Researcher: One glutamate on our target, the cell division protein ZapD from Alcaligenaceae, meets both helices of a small binder in the starting model.

The target sequence is: MILYEHPFNERTRYMIRLEYLFKQLFEFSRLPEPMYQHVAFSILFEILDVCERGDCRNWVIQEIEKQKINLESLRNHPDVQKNLLDDTLNKLNRVSKNLTAVSKLGGHMRESEWLMSLRNRFVTPGATSPMDSPSYNAWMNGSESERLQVMRNLVDPFMPLYDAIAMSLMVLREAAEPTEEVTGSSGVFEKSVGGRIYQMVRVWLPTGDRIYPEMSGNKYVVMIRFFKINKDFEQSFIKHPIQFKMALCHV

The starting binder is: MKKKAKIRAAFILELISLALDFMEAISKASGNPESVEEIEEKFEKKMEKVRKLMRKYEKKEKKK

Backbone model:
């Protein structure tokens, strides 16, 4: 099964984007070949760009607070296991506290003249070459163990942000049970969602069909269409019924 | 809140709690792929058990 997620607001969009970047960062920052660390730097600079754009930290903290309030409302239900509720709330509190304690996300990189110079080289095509960036080339040809330790030192200060995002998204995802759905005879799926403000839709498709969804929505309706790409890179809309799983997530 | 919604909410909390336990276990074992695979298998078994119970209760309440 292949999962696709479509956010309905900017906060959820940034959290899903950051989760994606962090997962790529973990993959490339831990592999031994220097070209993997080269990719990891590109991703680190993308994360740094996102962190500069606004209150992503505050958005994550606010989302966790909403989740805590919603979960706390379950305390007086007779079927709710109070120890599980307390454990869940404690975990949310811990990631929120750890993120709040970070004074300046990405400061460890922005305070380095060398790293900020390297960041500028990544913007220009080919500018990280030995011709334009001899110090970076020397670093790339250095010890594997030293490169990997530098990667850990660059990644670790972002972990409070990642942990909070990952936990918040997990709570959001697990709160919504998937349903079996099918597109209409024209290949369009439409569902009225009036009165409920959803944060995202999740869609599962079989592996190997090379079918992908394009999802849209507002406070009134969610719409899904399915497409294929042919060998000439042309998109075609699938006009027959498609079976899929879907979940609508909210707090 | 309807009785069905209250029962569902209790099961959803259990699923969330298991998922967060899994995240912590994976984080502690991230340097060992064999431990990660074992943790993933245990997690999927626990999640499926809770989901089966939830579906069973929802089916039972539907017949009432």
């Amino acid at each position: 099964m292949i999962l696709y997620e479509h956010p309905f607001n900017e906060r959820t969009r940034y959290m899903i984007r950051l989760e994606y970047l962090f997962k790529q960062l973990f993959e490339f920052s831990r592999l031994p070949e220097p070209m993997y660390q080269h990719v990891a730097f590109s991703i680190l600079f993308e994360i740094l760009d996102v962190c500069e754009r606004g209150d992503c930290r505050n958005w994550v903290i606010q989302e966790i607070e909403k989740q805590k309030i919603n979960l706390e409302s379950l305390r007086n239900h007779p079927d709710v296991q109070k120890n599980l509720l307390d454990d869940t709330l404690n975990k949310l509190n811990r990631v929120s506290k750890n993120l709040t304690a970070v004074s300046k996300l990405g400061g460890h990189m922005r305070e380095s003249e060398w790293l900020m110079s390297l960041r500028n080289r990544f913007v220009t095509p080919g500018a990280t070459s030995p011709m334009d960036s001899p110090s970076y080339n020397a670093w790339m040809n250095g010890s594997e163990s030293e490169r990997l330790q530098v990667m850990r030192n660059l990644v670790d200060p972002f972990m409070p942000l990642y942990d909070a995002i990952a936990m918040s998204l997990m709570v959001l995802r697990e709160a919504a049970e998937p349903t079996e759905e099918v597109t209409g005879s024209s290949g369009v799926f439409e569902k009225s969602v009036g009165g409920r403000i959803y944060q995202m839709v999740r869609v599962w498709l079989p592996t190997g069909d090379r079918i992908y969804p394009e999802m849209s929505g507002n406070k009134y309706v969610v719409m899904i269409r399915f497409f294929k790409i042919n060998k000439d890179f042309e998109q075609s809309f699938i006009k027959h019924p498609i079976q899929f799983k879907m979940a609508l997530c909210h707090v | 809140m309807k009785k069905k919604a209250k029962i569902r909410a209790a099961f959803i909390l259990e699923l969330i709690s298991l998922a967060l336990d899994f995240m912590e276990a994976i984080s502690k074992a991230s340097g060992n792929p064999e431990s990660v695979e074992e943790i993933e298998e245990k997690f999927e078994k626990k999640m499926e058990k809770v989901r089966k119970l939830m579906r069973k209760y929802e089916k039972k309440e539907k017949k009432k």

What holds them together?

Modeller: That is the target's Glu174, which forms a salt bridge with Arg51 on the binder's second helix. The first helix makes most of the contacts, largely with nonpolar target side chains. Every structure and binding outcome here is a computed prediction, not a measurement.

Researcher: Say we engineer p.Leu13Phe/p.Glu24Gln/p.Arg51Met into the binder. Gain, loss, or no real change in predicted binding?

Modeller: A large loss. The binder's Leu13 originally rests against target Leu85, while its Glu24 and Arg51 pair with target Arg94 and Glu174. The mutant has no reliable placement. Added bulk or the missing charges could be responsible, but we cannot separate them.

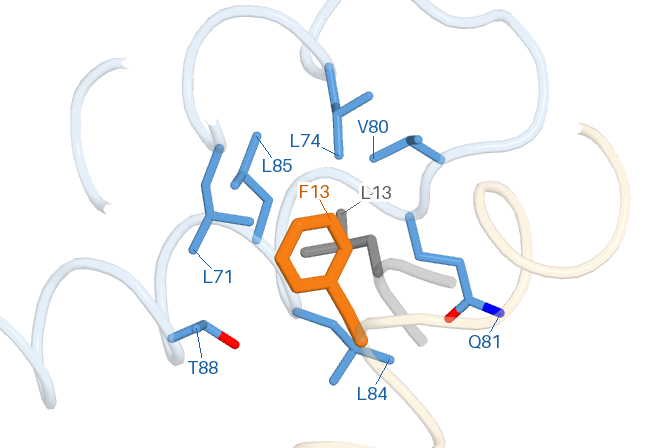
The p.Leu13Phe change near target Leu74, Leu85 and Thr88, with the old side chain gray, the new one orange and target residues blue. In every panel, a dashed line is a polar contact in that particular model; the text counts only contacts that most of the models share.

Researcher: Is the target predicted to be bound less tightly after p.Ala19Leu?

Modeller: Yes, much less tightly. The binder's Ala19 lies against target Met170 and Glu174, and with leucine the model finds no convincing arrangement. I infer that there is room for little more than a methyl group.

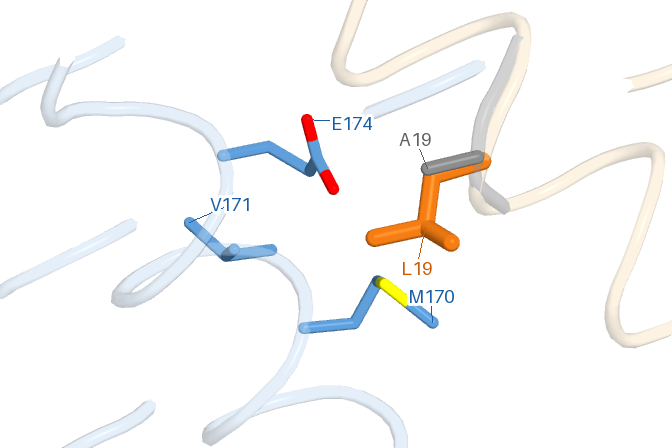
The p.Ala19Leu mutant laid onto the earlier pose, beside target Met170, Val171 and Glu174.

Researcher: Tighter or looser predicted binding after p.Ser17Lys/p.Leu20Phe/p.Arg51Lys?

Modeller: Far looser. In the incumbent, our best design so far, Ser17 touches target Leu84, Leu20 nestles among target Lys91, Met167, Met170 and Val171, and Arg51 pairs with Glu174. The mutant's position is too uncertain to read contacts from. Crowding on the first helix is plausible, though no single change can be blamed.

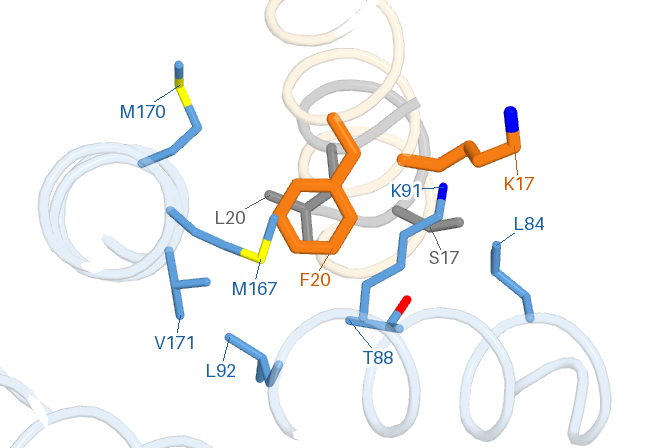
The p.Leu20Phe and p.Ser17Lys changes near target Leu84, Lys91 and Met167.

Researcher: True or false: compared with the incumbent, p.Leu13Met changes predicted binding very little.

Modeller: False; it deteriorates. Methionine keeps leucine's contact with target Leu85 and also reaches Leu74 and Thr88, so local contacts don't explain the loss. The binder's Glu58 does come near target Glu177, and those like charges may repel.

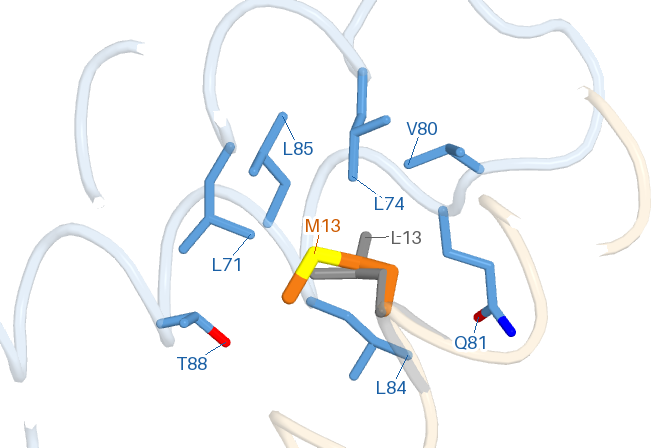
The p.Leu13Met change among target Leu74, Leu85 and Thr88.

Researcher: Is p.Ala19Lys harmful or helpful in the model?

Modeller: Very harmful, apparently. Lysine still touches target Met170 but loses alanine's contact with Glu174, despite their opposite charges. The binder's Leu20 also leaves target Val171. As with leucine, size seems the likely problem.

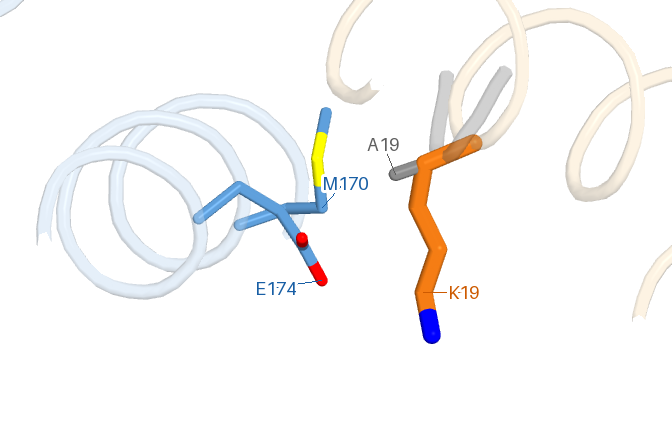
The p.Ala19Lys change beside target Met170 and Glu174.

Researcher: Suppose we introduce p.Ile16Thr. Does the prediction show a gain, a loss, or no real change?

Modeller: A gain. Isoleucine lies against target Val171 and Glu174, whereas threonine, in a shifted pose, meets Thr88 and Leu92 and hydrogen-bonds to Gln67. The binder's Ala10 and Ile12 give up contacts, but its Arg8 now hydrogen-bonds to target His250. A smaller side chain with a hydroxyl may let the helix settle better. This mutant becomes the incumbent.

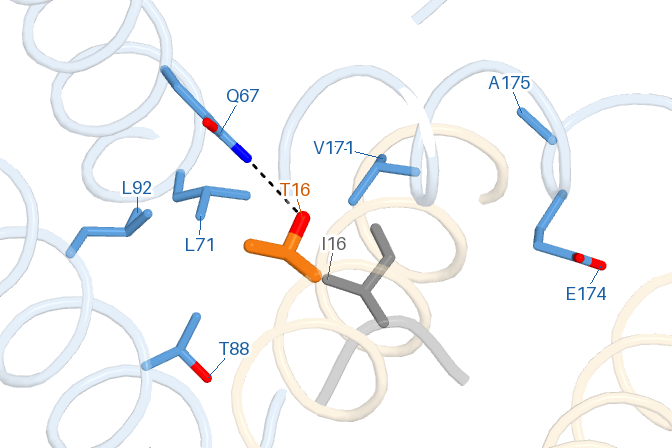
The p.Ile16Thr change with target Gln67, Thr88, Leu92, Val171 and Glu174.

Researcher: Should we expect the target to be held less tightly after p.Asp21Val/p.Phe22Lys/p.Arg51Pro?

Modeller: Yes, far less tightly. The binder's salt bridges from Asp21 to target Lys91 and from Arg51 to target Glu174 both disappear. Lysine at 22 still touches target Met170, as phenylalanine does. Proline can also disrupt a helix, so there are several possible causes.

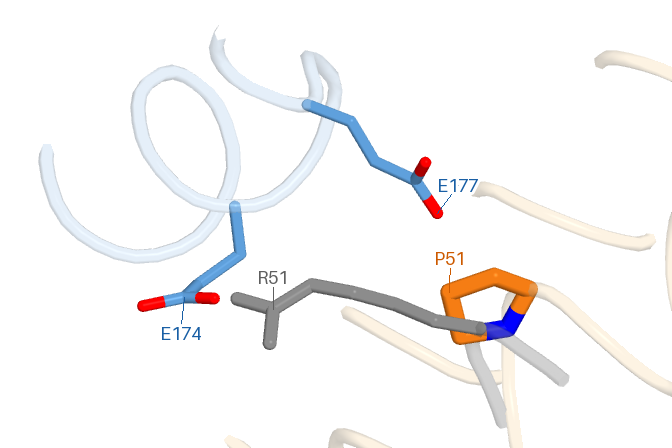
The p.Arg51Pro change beside target Glu174 and Glu177.

Researcher: Is modelled binding tighter or looser after p.Met54Arg?

Modeller: Neither, really. The incumbent's Met54 has no consistent contact with the target. Arginine forms salt bridges with target Glu174 and Glu177 and hydrogen-bonds to nearby backbone. Meanwhile the binder's Thr16 loses its bond to target Gln67, and its Phe43 leaves Glu174. The gains and losses may cancel, and we keep the incumbent.

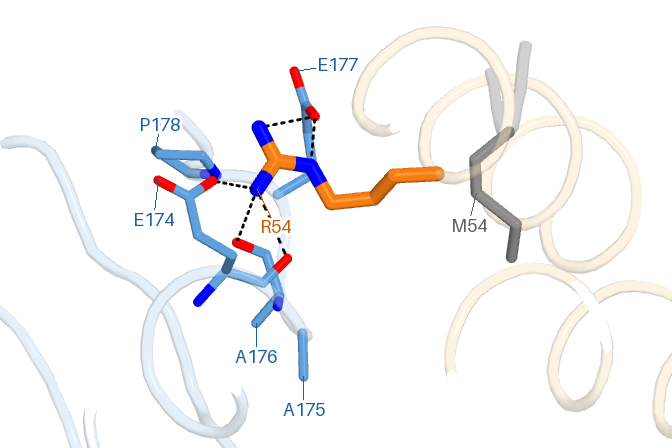
The p.Met54Arg change near target Glu174, Ala176 and Glu177, with the old binder laid onto the new pose.

Researcher: True or false: p.Lys6Met/p.Leu20Ile/p.Arg51Phe makes little difference to predicted binding.

Modeller: False; it deteriorates sharply. The incumbent's Lys6 touches target His77, its Leu20 meets Lys91, Leu92 and Met167, and its Arg51 pairs with Glu174. The mutant cannot be placed with confidence. Phenylalanine cannot make that salt bridge, but its share of the damage is unknown.

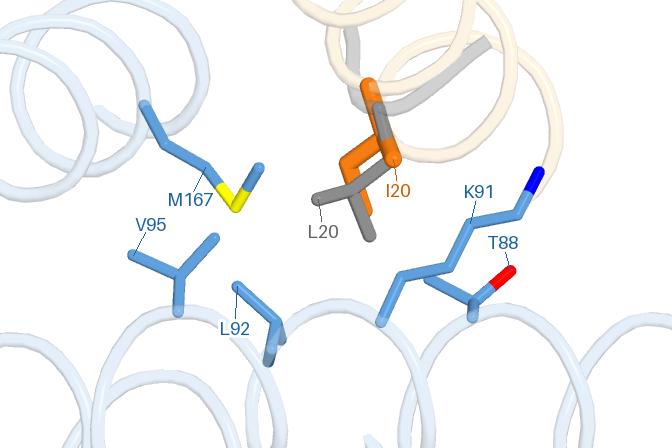
The p.Leu20Ile change among target Lys91, Leu92, Val95 and Met167.

Researcher: Is p.Leu13Thr/p.Leu20Ile/p.Met23Asn predicted to harm or help?

Modeller: Harm, apparently. Threonine at binder position 13 keeps target Leu84, Leu85 and Thr88 but no longer reaches Leu71 or Leu74. Isoleucine at 20 adds target Val95, while asparagine at 23 keeps Ala166 and loses Asp163. Poorer filling of the leucine-rich patch is a reasonable but unproven explanation.

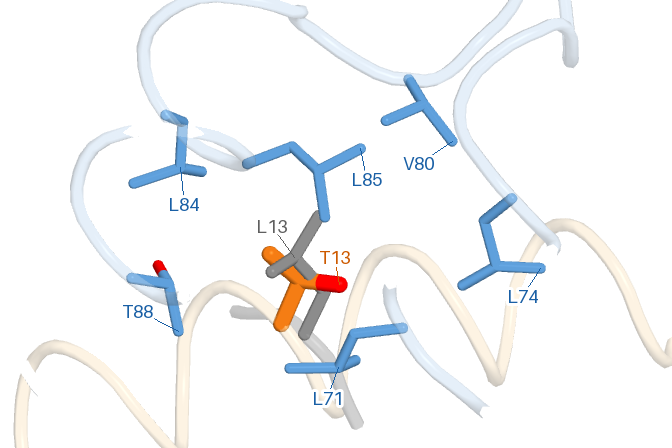
The p.Leu13Thr change among target Leu71, Leu74, Leu84, Leu85 and Thr88.

Researcher: Say the binder carries p.Arg8Ser. Gain, loss, or no real change in computed binding?

Modeller: Loss. Arginine lies against target His250 and hydrogen-bonds to its side chain and backbone, while serine makes no lasting contact. The salt bridge between binder Glu24 and target Lys91 goes too. Arginine's reach probably helps anchor this end of the helix.

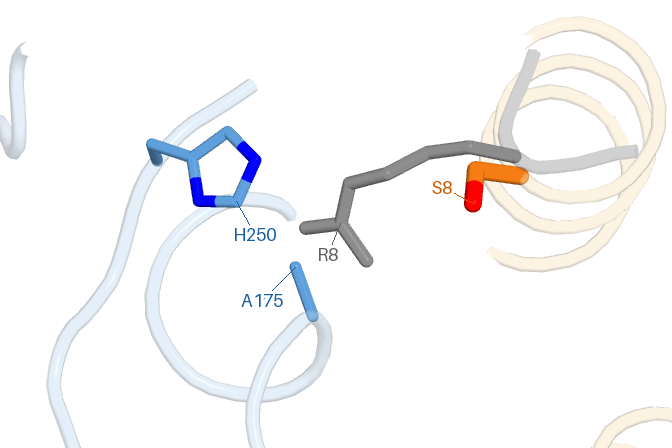
The p.Arg8Ser change near target Ala175 and His250.

Researcher: Does the model bind the target less tightly after p.Ala19Tyr?

Modeller: Yes, by a wide margin. Tyrosine extends beyond alanine's partner, target Met170, to Ala166 and Met167, but the binder's Arg8 abandons His250 for Glu174 and Glu177. The ring seems to displace the helix. Leucine, lysine and tyrosine differ chemically yet all fare badly here, which points to size.

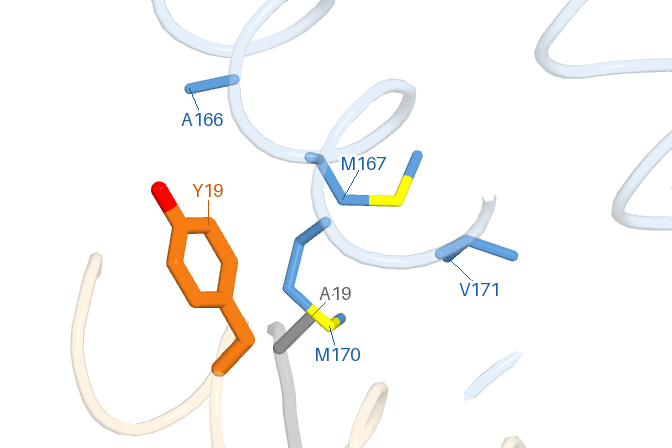
The p.Ala19Tyr change beside target Ala166, Met167, Met170 and Val171.

Researcher: Would you predict tighter or looser binding after p.Ala10Val/p.Phe43Trp/p.Arg51Phe?

Modeller: Looser. Binder position 10 goes from grazing target Leu74 and Val80 to touching His77, and tryptophan at 43 keeps phenylalanine's partners, Met170 and Glu174. Phenylalanine at 51 stays against target Glu177 but forfeits the salt bridge to Glu174. That lost pairing is a likely contributor, though it is not isolated.

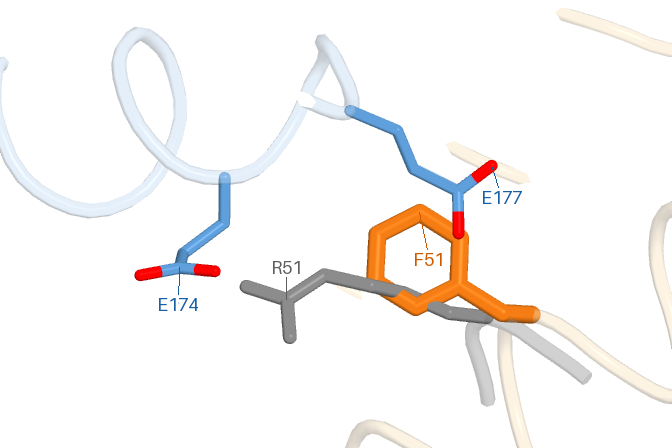
The p.Arg51Phe change beside target Glu174 and Glu177.

Researcher: True or false: next to the incumbent, p.Lys28Ala barely alters expected binding.

Modeller: True. Neither lysine nor alanine at this first-helix position engages the target consistently, so there is presumably little to lose. The incumbent stays.

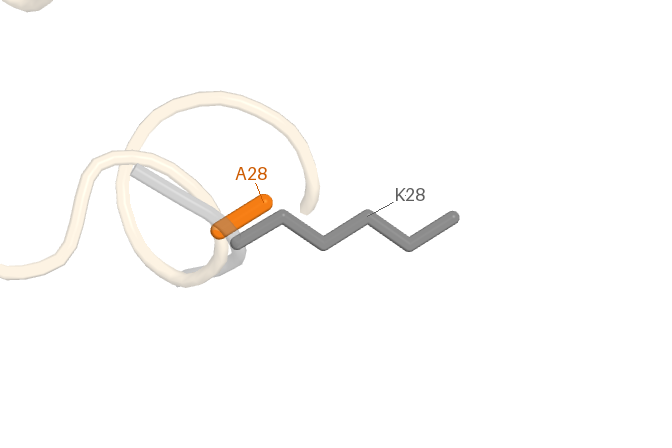
The p.Lys28Ala change, with no target residue close enough to be drawn.

Researcher: Is p.Glu14Tyr/p.Leu20Ile/p.Met23Thr harmful or helpful to predicted binding?

Modeller: Helpful, apparently, and we carry it forward. Tyrosine at binder position 14 rests against target Leu84, which glutamate only brushes. Isoleucine at 20 adds target Val95, and threonine at 23 trades Asp163 for Met167 while keeping Ala166. Better nonpolar packing may explain the gain, but no change earns it alone, and p.Leu20Ile also appears in two poorer mutants. The binder's Thr16 now touches target Leu71 and loses its bond to Gln67, so that bond looks dispensable.

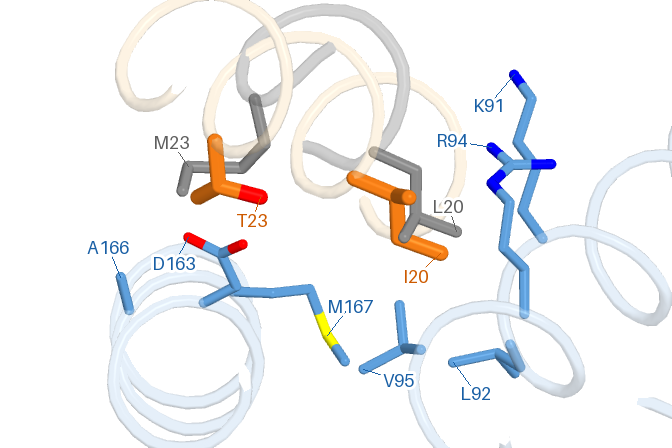
The p.Leu20Ile and p.Met23Thr changes near target Leu92, Val95, Asp163, Ala166 and Met167.

Researcher: Which design is best overall?

Modeller: That one, carrying p.Glu14Tyr/p.Ile16Thr/p.Leu20Ile/p.Met23Thr. It is predicted to bind far better than the start, with a confidently modelled interface.

Its sequence is: MKKKAKIRAAFILYLTSLAIDFTEAISKASGNPESVEEIEEKFEKKMEKVRKLMRKYEKKEKKK

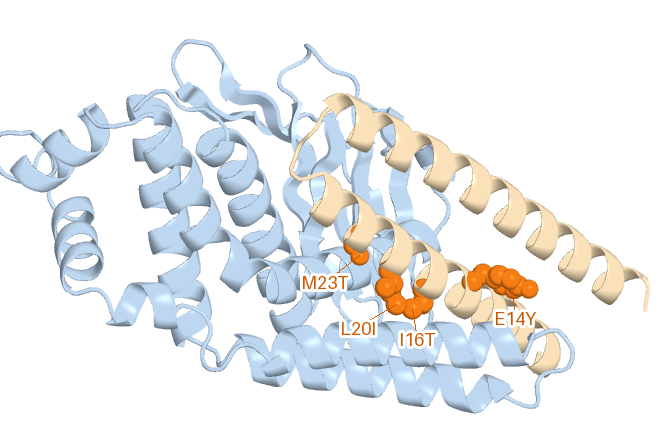
The whole final complex, with the target pale blue, the binder pale orange and side chains that differ from the start as orange spheres.

Researcher: What does this target want from a binder?

Modeller: The predictions favor a closely fitted first helix. That means leucine at binder position 13 for the patch around target Leu71 and Leu85, compact threonine at 16 against Thr88 and Leu92, and tiny alanine at 19 against Met170. Tyr14, Ile20 and Thr23 are favored as a set, covering target Leu84, Val95 and Met167.

Around that core, they favor arginine at binder position 8 for target His250. The best design also pairs its Asp21 and Glu24 with target Lys91 and Arg94, and its Arg51 with Glu174 and Glu177. Every mutant replacing Arg51 fares worse, though always with other changes present.

Avoid enlarging position 19, shortening Arg8 or swapping Leu13 for methionine, and be wary of removing salt bridges. Extra contacts, like those of arginine at 54, do not by themselves bring better predicted binding.